Side-chain variation in a minibinder against a DUF982 domain-containing protein

The surface that the binder covers on its target, a DUF982 domain-containing protein, comprises a helix, neighbouring strands and adjoining loops. The helix presents methionine, isoleucine, valine and alanine side chains among glutamines, while one strand carries a lysine, an arginine and a tryptophan in succession. The binder, a 94-residue miniprotein, meets this surface mainly through its first and third helices.

Target sequence: MIELVIAACLATGECRESRLTYDANDVSLMTCIVAGQAEIARWQQQHPAWQVKRWHCDIARQYGEVL

Starting binder sequence: MSDEERKKYFDEHFEIRVDLIDKLEADPGADKEKEVEKAKKKLEKKFEELKKELEEAIEKTGDPHLKMILMMLPEAKAGLLLFVGQTLERYKNN

Folding the sequences together gives this model.
């Protein structure tokens, strides 16, 4: 699994992480990094109260999903 | 090149967006439009460098995955420039 992790904050200082997951057979880590540039702009437009502070792509570990 | 090294390389190329936000927050008196223009110029330079590197790698390997990444660069660049513009508007209204 490949995931796009978005860290965004409200003007009040409250921050959240939002995660978009992708099938690793369809989306590589490099594809996530490049496509994420457009997705971040779209995400921020859809969430006008939230300012994106940082984001990254990562390999989601299935081992932790059992919890 | 490992996936972790590629991730680090691309993260460094696109780190400028994080630096812009940090600069605007640390210095409320900064010329916000000037800082945004500097960030845009750096992004354009980084995309041009990446484009050239991808074109060379595609020529040498014929890797269709790299060709797909190259085809995505215009949309990625447009998205990042849009993000920088959105950031300017939000910080102008702080």

All structures and binding effects described here are computational estimates that only experiment could confirm. Each variant is compared with the working design, meaning the best design up to that point, initially the starting sequence. All mutations are in the binder, and target residues are identified as such.

1. Glutamate 75 is mutated to histidine and arginine 90 to methionine, both in the third helix. Glu75 rests against target Ala38, while Arg90 hydrogen-bonds to the target backbone at Gln44, Pro48 and Trp50. Predicted binding is weaker, and the starting design is retained. The complex cannot be modelled reliably, so the new contacts are unknown. A methionine side chain cannot supply arginine's hydrogen bonds, but the histidine may also contribute.

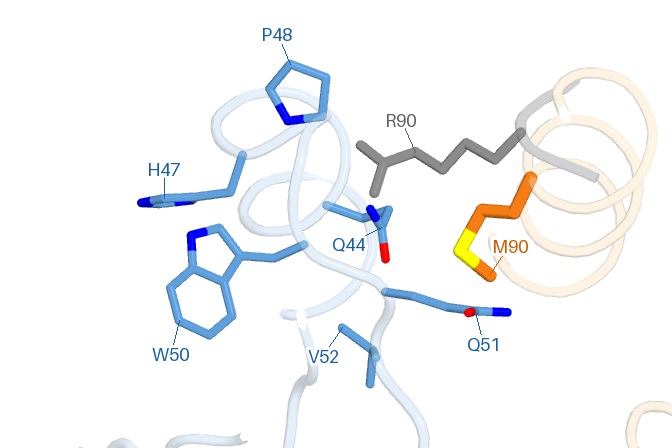
Arginine 90 to methionine beside target Gln44, Pro48 and Trp50, with the old side chain in gray, the new in orange and target residues in blue. In every panel, a dashed line is a polar contact in that particular model; the description keeps to bonds found in a majority of the models.

2. This variant combines phenylalanine 14 to arginine, in the first helix, with arginine 90 to phenylalanine. Phe14 contacts target Ile33 and Gln37, and Arg90 makes the backbone hydrogen bonds just described. The modelled interface improves greatly, and this becomes the working design. Phe90 lies against target Ala11 and Gln51, which also gain contacts from binder Asn94 and Thr87 respectively, whereas Arg14 only grazes target Trp55 and His56. Aromatic packing beside the target's loops is a plausible explanation, although neither mutation is tested alone.

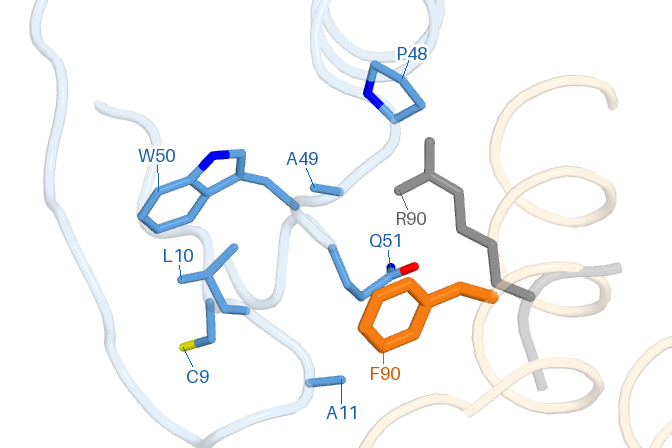
Arginine 90 to phenylalanine, with target Ala11, Trp50 and Gln51.

3. In the first helix, valine 18 is changed to arginine and isoleucine 21 to phenylalanine. The original residues lie against target Arg54 and Lys53 respectively. Computed binding goes down sharply, and the pair is discarded. Phe21 still meets the lysine, but Arg18 finds no stable partner, and binder Phe10 and Tyr91 lose packing elsewhere. Repulsion between the new arginine and this positively charged strand may be involved.

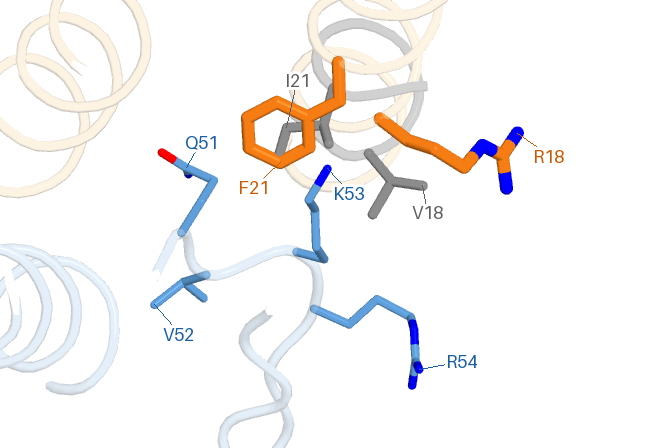
Valine 18 to arginine and isoleucine 21 to phenylalanine, opposite target Lys53 and Arg54.

4. Aspartate 22 to leucine, in the first helix, accompanies leucine 73 to phenylalanine, in the third. Asp22 forms a salt bridge with target Arg54, and Leu73 has marginal contact with target Val34. The combination is predicted to be strongly deleterious and is not kept. No dependable binding geometry emerges, leaving both the removal of the acid and crowding by the larger ring as possible causes.

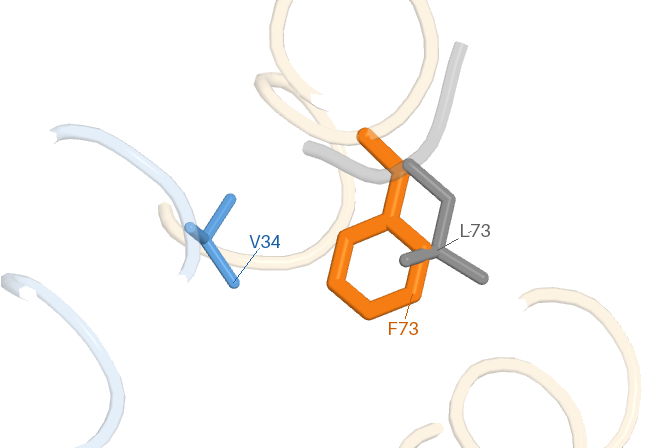
Leucine 73 to phenylalanine near target Val34.

5. Mutations near opposite ends of the chain convert arginine 6 to leucine and asparagine 94 to threonine. Arg6 contacts target Met30, and the terminal Asn94 contacts target Ala11. Together they are predicted to weaken binding, so the working design stands. Leu6 preserves the methionine contact, but Thr94 has no consistent partner, and binder Arg17, Val18 and Asp22 lose interactions with the target strand. Reduced contact at the terminus and along that strand may outweigh small gains elsewhere.

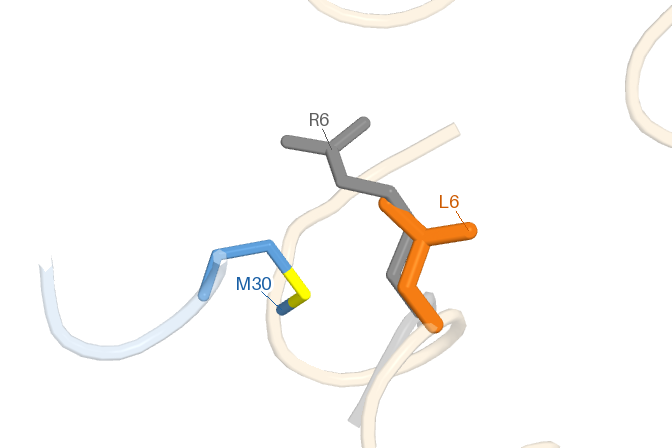
Arginine 6 to leucine beside target Met30.

6. Arginine 6 to leucine is now paired with methionine 72 to glycine. Arg6 touches target Met30, while Met72, in the third helix, covers target Thr31, Val34 and Ala35. The pair is predicted to be roughly neutral and is not adopted. Leu6 again meets the target methionine, Gly72 only brushes the valine, and binder Asp22 and Glu75 lose their salt bridges. New contacts from binder Asp3, Lys7 and Arg14 might compensate, but the tolerance is not clearly explained.

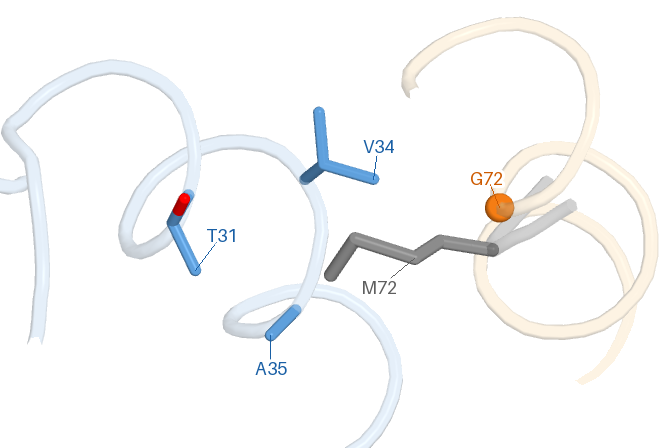
Methionine 72 to glycine, facing target Thr31, Val34 and Ala35.

7. Valine 18 is mutated to serine and glutamate 25 to methionine. In the first helix, Val18 lies against target Arg54 and Glu25 forms a salt bridge with target Lys53. Predicted binding is much weaker, and neither mutation is retained. The binder's placement is too uncertain for contacts to be assigned. Methionine cannot pair with the lysine's charge, which suggests one cause, though an effect of serine cannot be excluded.

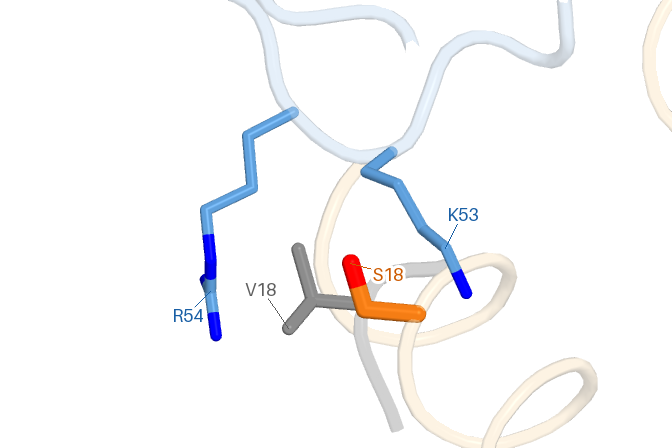
Valine 18 to serine, with target Lys53 and Arg54.

8. Aspartate 22 to leucine is combined with histidine 65 to phenylalanine, in the third helix. Asp22 pairs with target Arg54, while His65 sits at the fringe of target Ser28, Met30 and Thr31. The modelled interface deteriorates markedly, and the variant is set aside. Phe65 settles against target Met30, but Leu22 makes no lasting contact and binder Val18 also parts from the arginine. Both variants containing Leu22 fare badly, suggesting that the acid matters, although neither isolates it.

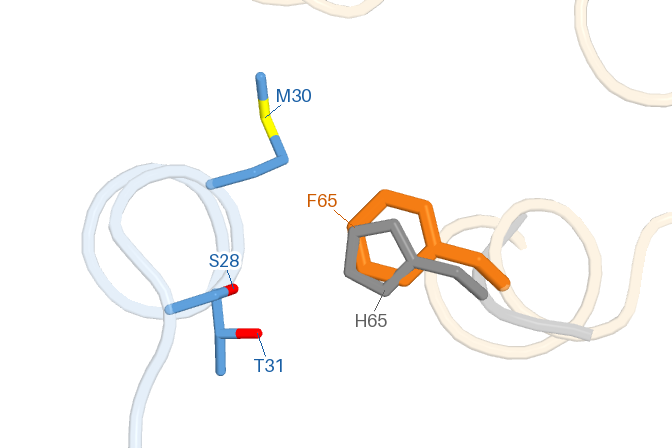
Histidine 65 to phenylalanine near target Ser28, Met30 and Thr31.

9. Here valine 18 changes to asparagine and threonine 87 to isoleucine. Val18 contacts target Arg54, and Thr87, in the third helix, hydrogen-bonds to target Gln51. Computed binding is essentially unchanged, and the working design stays. Asn18 maintains the arginine contact, whereas Ile87 loses the hydrogen bond and scarcely reaches the glutamine. A new hydrogen bond from binder Arg17 to the backbone of target Trp55 may offset the loss.

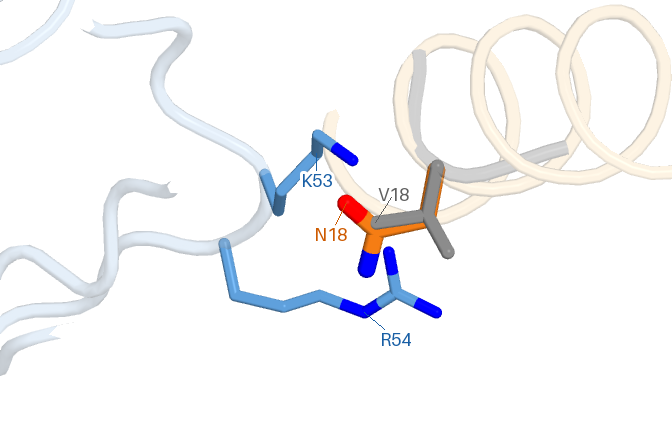
Valine 18 to asparagine opposite target Lys53 and Arg54.

10. Two first-helix side chains are shortened, arginine 17 to alanine and glutamate 25 to aspartate. Arg17 leans on target Trp55, and Glu25 pairs with target Lys53. The mutations are predicted to strengthen binding, and both enter the working design. Ala17 keeps the tryptophan contact and Asp25 the salt bridge, while binder Arg14 and Leu80 now also press against the tryptophan. The smaller residues may let both helices settle around its ring, though their separate contributions are unresolved.

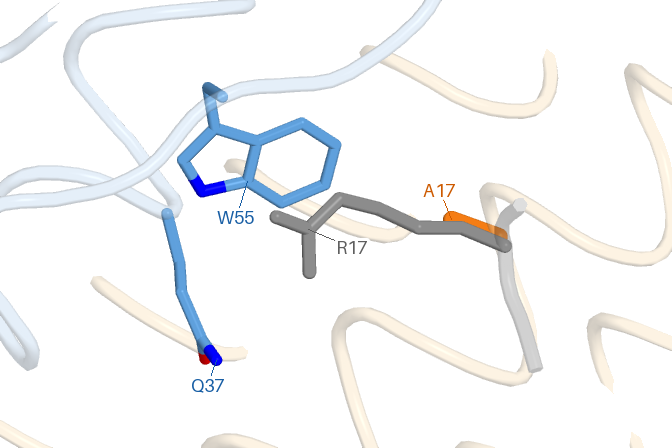
Arginine 17 to alanine, with target Gln37 and Trp55.

11. Arginine 6 to leucine is joined by asparagine 94 to histidine. The original residues contact target Met30 and Ala11 respectively. Computed binding goes up, and both mutations are carried forward. Each new residue keeps its predecessor's partner, and binder Asp3, Ile69 and Met72 gain contacts along the target helix. Because Leu6 also appears in variants 5 and 6 without a net benefit, the accompanying mutation seems to matter; histidine may hold the terminus against the target better than threonine does.

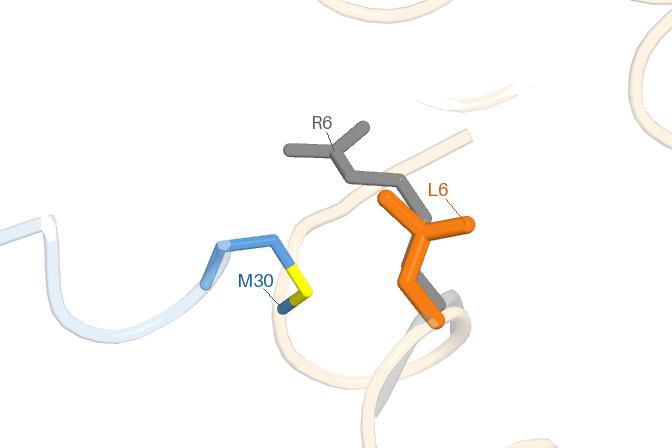
Arginine 6 to leucine, shown with target Met30.

12. In the third helix, phenylalanine 83 is mutated to asparagine and threonine 87 to leucine. Phe83 sits among target Ile40, Ala41, Gln44, Val52 and Trp55, and Thr87 hydrogen-bonds to target Gln51. Predicted binding is far weaker, so the variant is rejected. Asn83 reaches only the isoleucine, and Leu87 touches the glutamine without bonding to it. Since variant 9 tolerates losing that bond, the likelier cause is removal of the ring spanning the target's helix and strand.

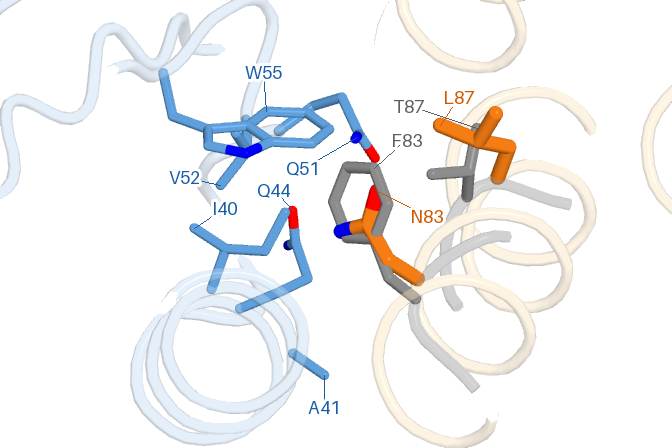
Phenylalanine 83 to asparagine and threonine 87 to leucine, among target Ile40, Gln51, Val52 and Trp55.

13. Lysine 7 to methionine and valine 18 to phenylalanine both alter the first helix, where Lys7 contacts target Ile33 and Val18 contacts target Arg54. The predicted effect is about neutral, and the working design is unchanged. The new residues keep those partners, with Met7 extending to target Met30 and Phe18 to target Trp55, while binder Ile69 leaves target Val34. Added hydrophobic contact here apparently brings little net return.

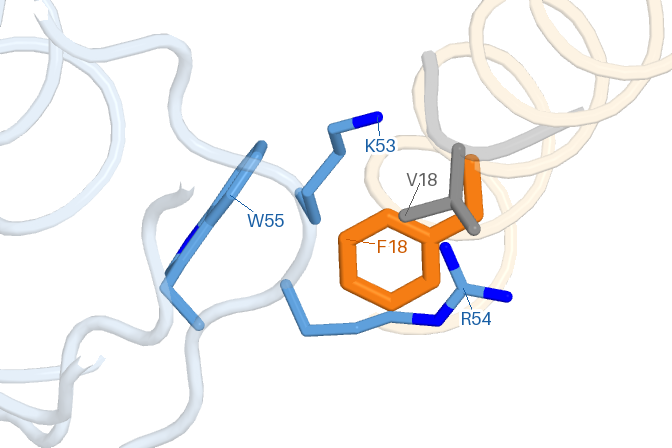
Valine 18 to phenylalanine beside target Lys53, Arg54 and Trp55.

14. Arginine 14 is changed to alanine and aspartate 25 to serine. Arg14 lies against target Trp55 and hydrogen-bonds to its backbone, while Asp25 forms the salt bridge with target Lys53. The modelled interface deteriorates, and the mutations are dropped. Ala14 still touches the tryptophan but lacks the hydrogen bond, and Ser25 hardly reaches the lysine. Either lost polar interaction could account for the decline.

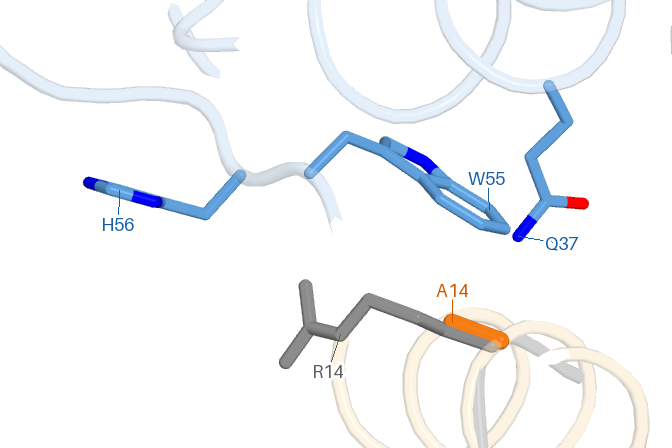
Arginine 14 to alanine near target Gln37, Trp55 and His56.

15. This variant takes phenylalanine 10 to isoleucine and leucine 82 to valine. Phe10, in the first helix, covers target Met30, Ile33, Val34 and Gln37, and Leu82, in the third, meets target Ala41. Computed binding stays about level, and neither mutation is adopted. Ile10 gives up only the methionine, and Val82 retains the alanine. Smaller hydrophobic residues thus appear sufficient at these positions.

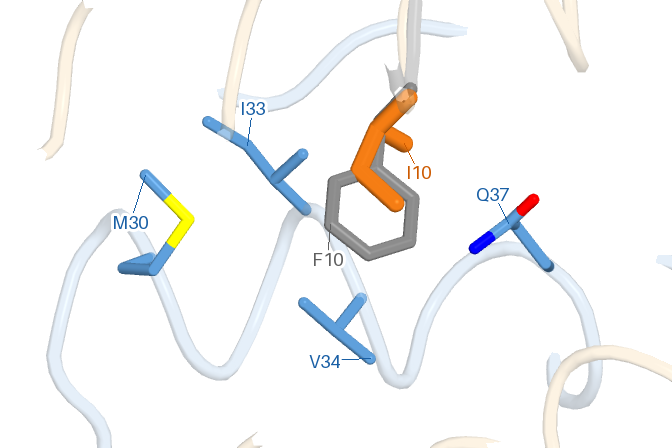
Phenylalanine 10 to isoleucine, facing target Met30, Ile33, Val34 and Gln37.

16. Aspartate 25 to serine is paired with phenylalanine 90 to lysine. Asp25 pairs with target Lys53, and Phe90 rests against target Ala11, Trp50 and Gln51. The combination is predicted to weaken binding greatly and is discarded. Ser25 replaces the salt bridge with a hydrogen bond. Lys90 keeps the glutamine contact and bonds to the backbone of target Pro48 and Trp50, but leaves the alanine. The decline exceeds that of variant 14, which shares Ser25, suggesting that these backbone bonds substitute poorly for aromatic packing.

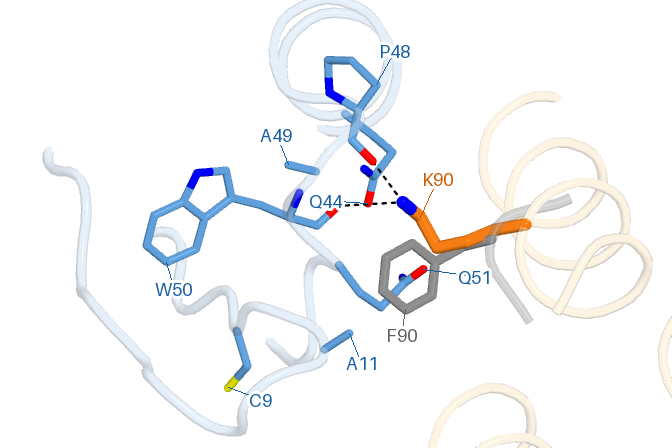
Phenylalanine 90 to lysine, with target Ala11, Pro48, Trp50 and Gln51.

17. Histidine 65 is mutated to arginine and phenylalanine 83 to methionine. His65 contacts target Met30, and Phe83 occupies the site between the target's helix and strand. Predicted binding is weaker, leaving the working design in place. Arg65 has no persistent partner, while Met83 retains target Ile40, Ala41 and Trp55 but not Gln44 or Val52. Methionine probably fills this site better than asparagine and less fully than phenylalanine, although the accompanying mutations cloud the comparison.

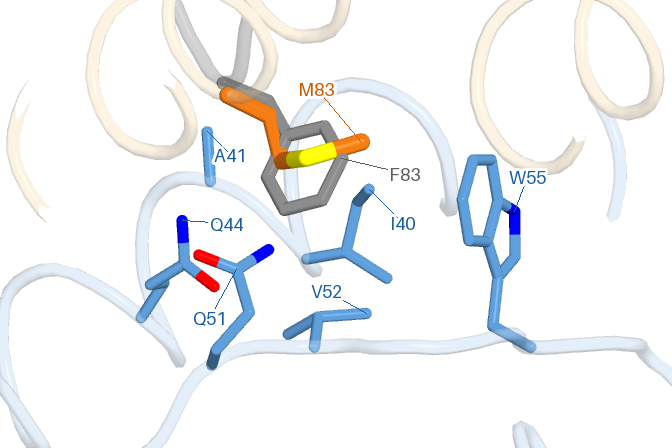
Phenylalanine 83 to methionine among target Ile40, Ala41, Gln44, Val52 and Trp55.

18. Threonine 87 to tyrosine accompanies phenylalanine 90 to leucine. Thr87 hydrogen-bonds to target Gln51, and Phe90 contacts target Ala11, Trp50 and Gln51. Computed binding goes down steeply, and the pair is not kept. Tyr87 touches the glutamine without a hydrogen bond, Leu90 only skims target Pro48 and Gln51, and binder Tyr91 loses its interactions with target Gln51 and Lys53. Leucine may lack the broad, flat surface this site suits, and the bulky Tyr87 may displace its neighbours.

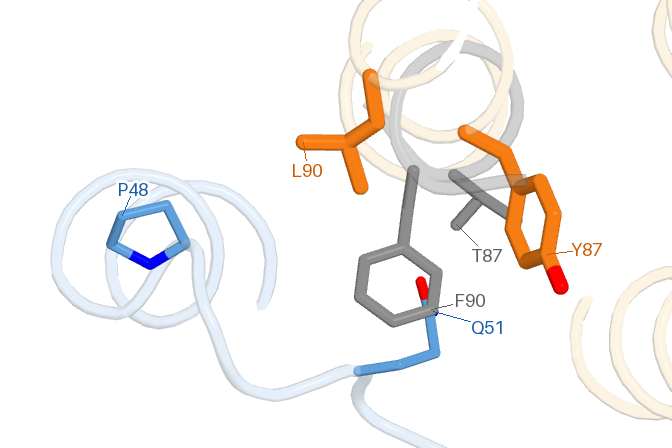
Phenylalanine 90 to leucine and threonine 87 to tyrosine near target Pro48 and Gln51, with the previous binder superimposed on the new pose.

The best design overall is variant 11, whose interface is modelled with confidence and whose predicted binding is far stronger than that of the starting sequence. It carries Arg14 and Phe90 from variant 2, Ala17 and Asp25 from variant 10, and its own Leu6 and His94.

Final binder sequence: MSDEELKKYFDEHREIAVDLIDKLDADPGADKEKEVEKAKKKLEKKFEELKKELEEAIEKTGDPHLKMILMMLPEAKAGLLLFVGQTLEFYKNH

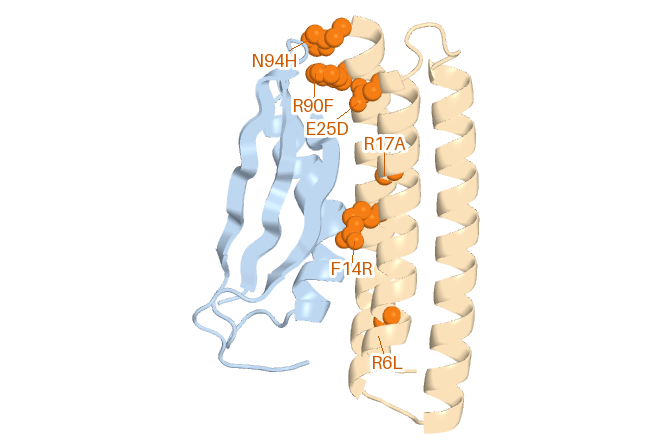
The final complex, with the target in pale blue, the binder in pale orange and side chains that differ from the start as orange spheres.

Taken together, the predictions favor aromatic anchors on the binder's third helix: Phe83 between the target's helix and strand, and Phe90 against target Ala11, Trp50 and Gln51, with His94 alongside. On the first helix they favor acids at positions 22 and 25, opposite target Arg54 and Lys53. Around target Trp55, the preferred arrangement combines a small residue at binder position 17 with a backbone hydrogen bond from Arg14 and packing from Leu80. Hydrophobic residues at binder positions 6 and 10 suit the nonpolar patch around target Met30 and Ile33.

Binder positions 7, 10, 18, 72, 82 and 87 each accept at least one substitution with little predicted change, although all these assignments rest on paired mutations. The predictions argue against smaller or polar replacements for either aromatic anchor, against removing the acids and, more tentatively, against a positive charge at position 18, facing the target's basic strand.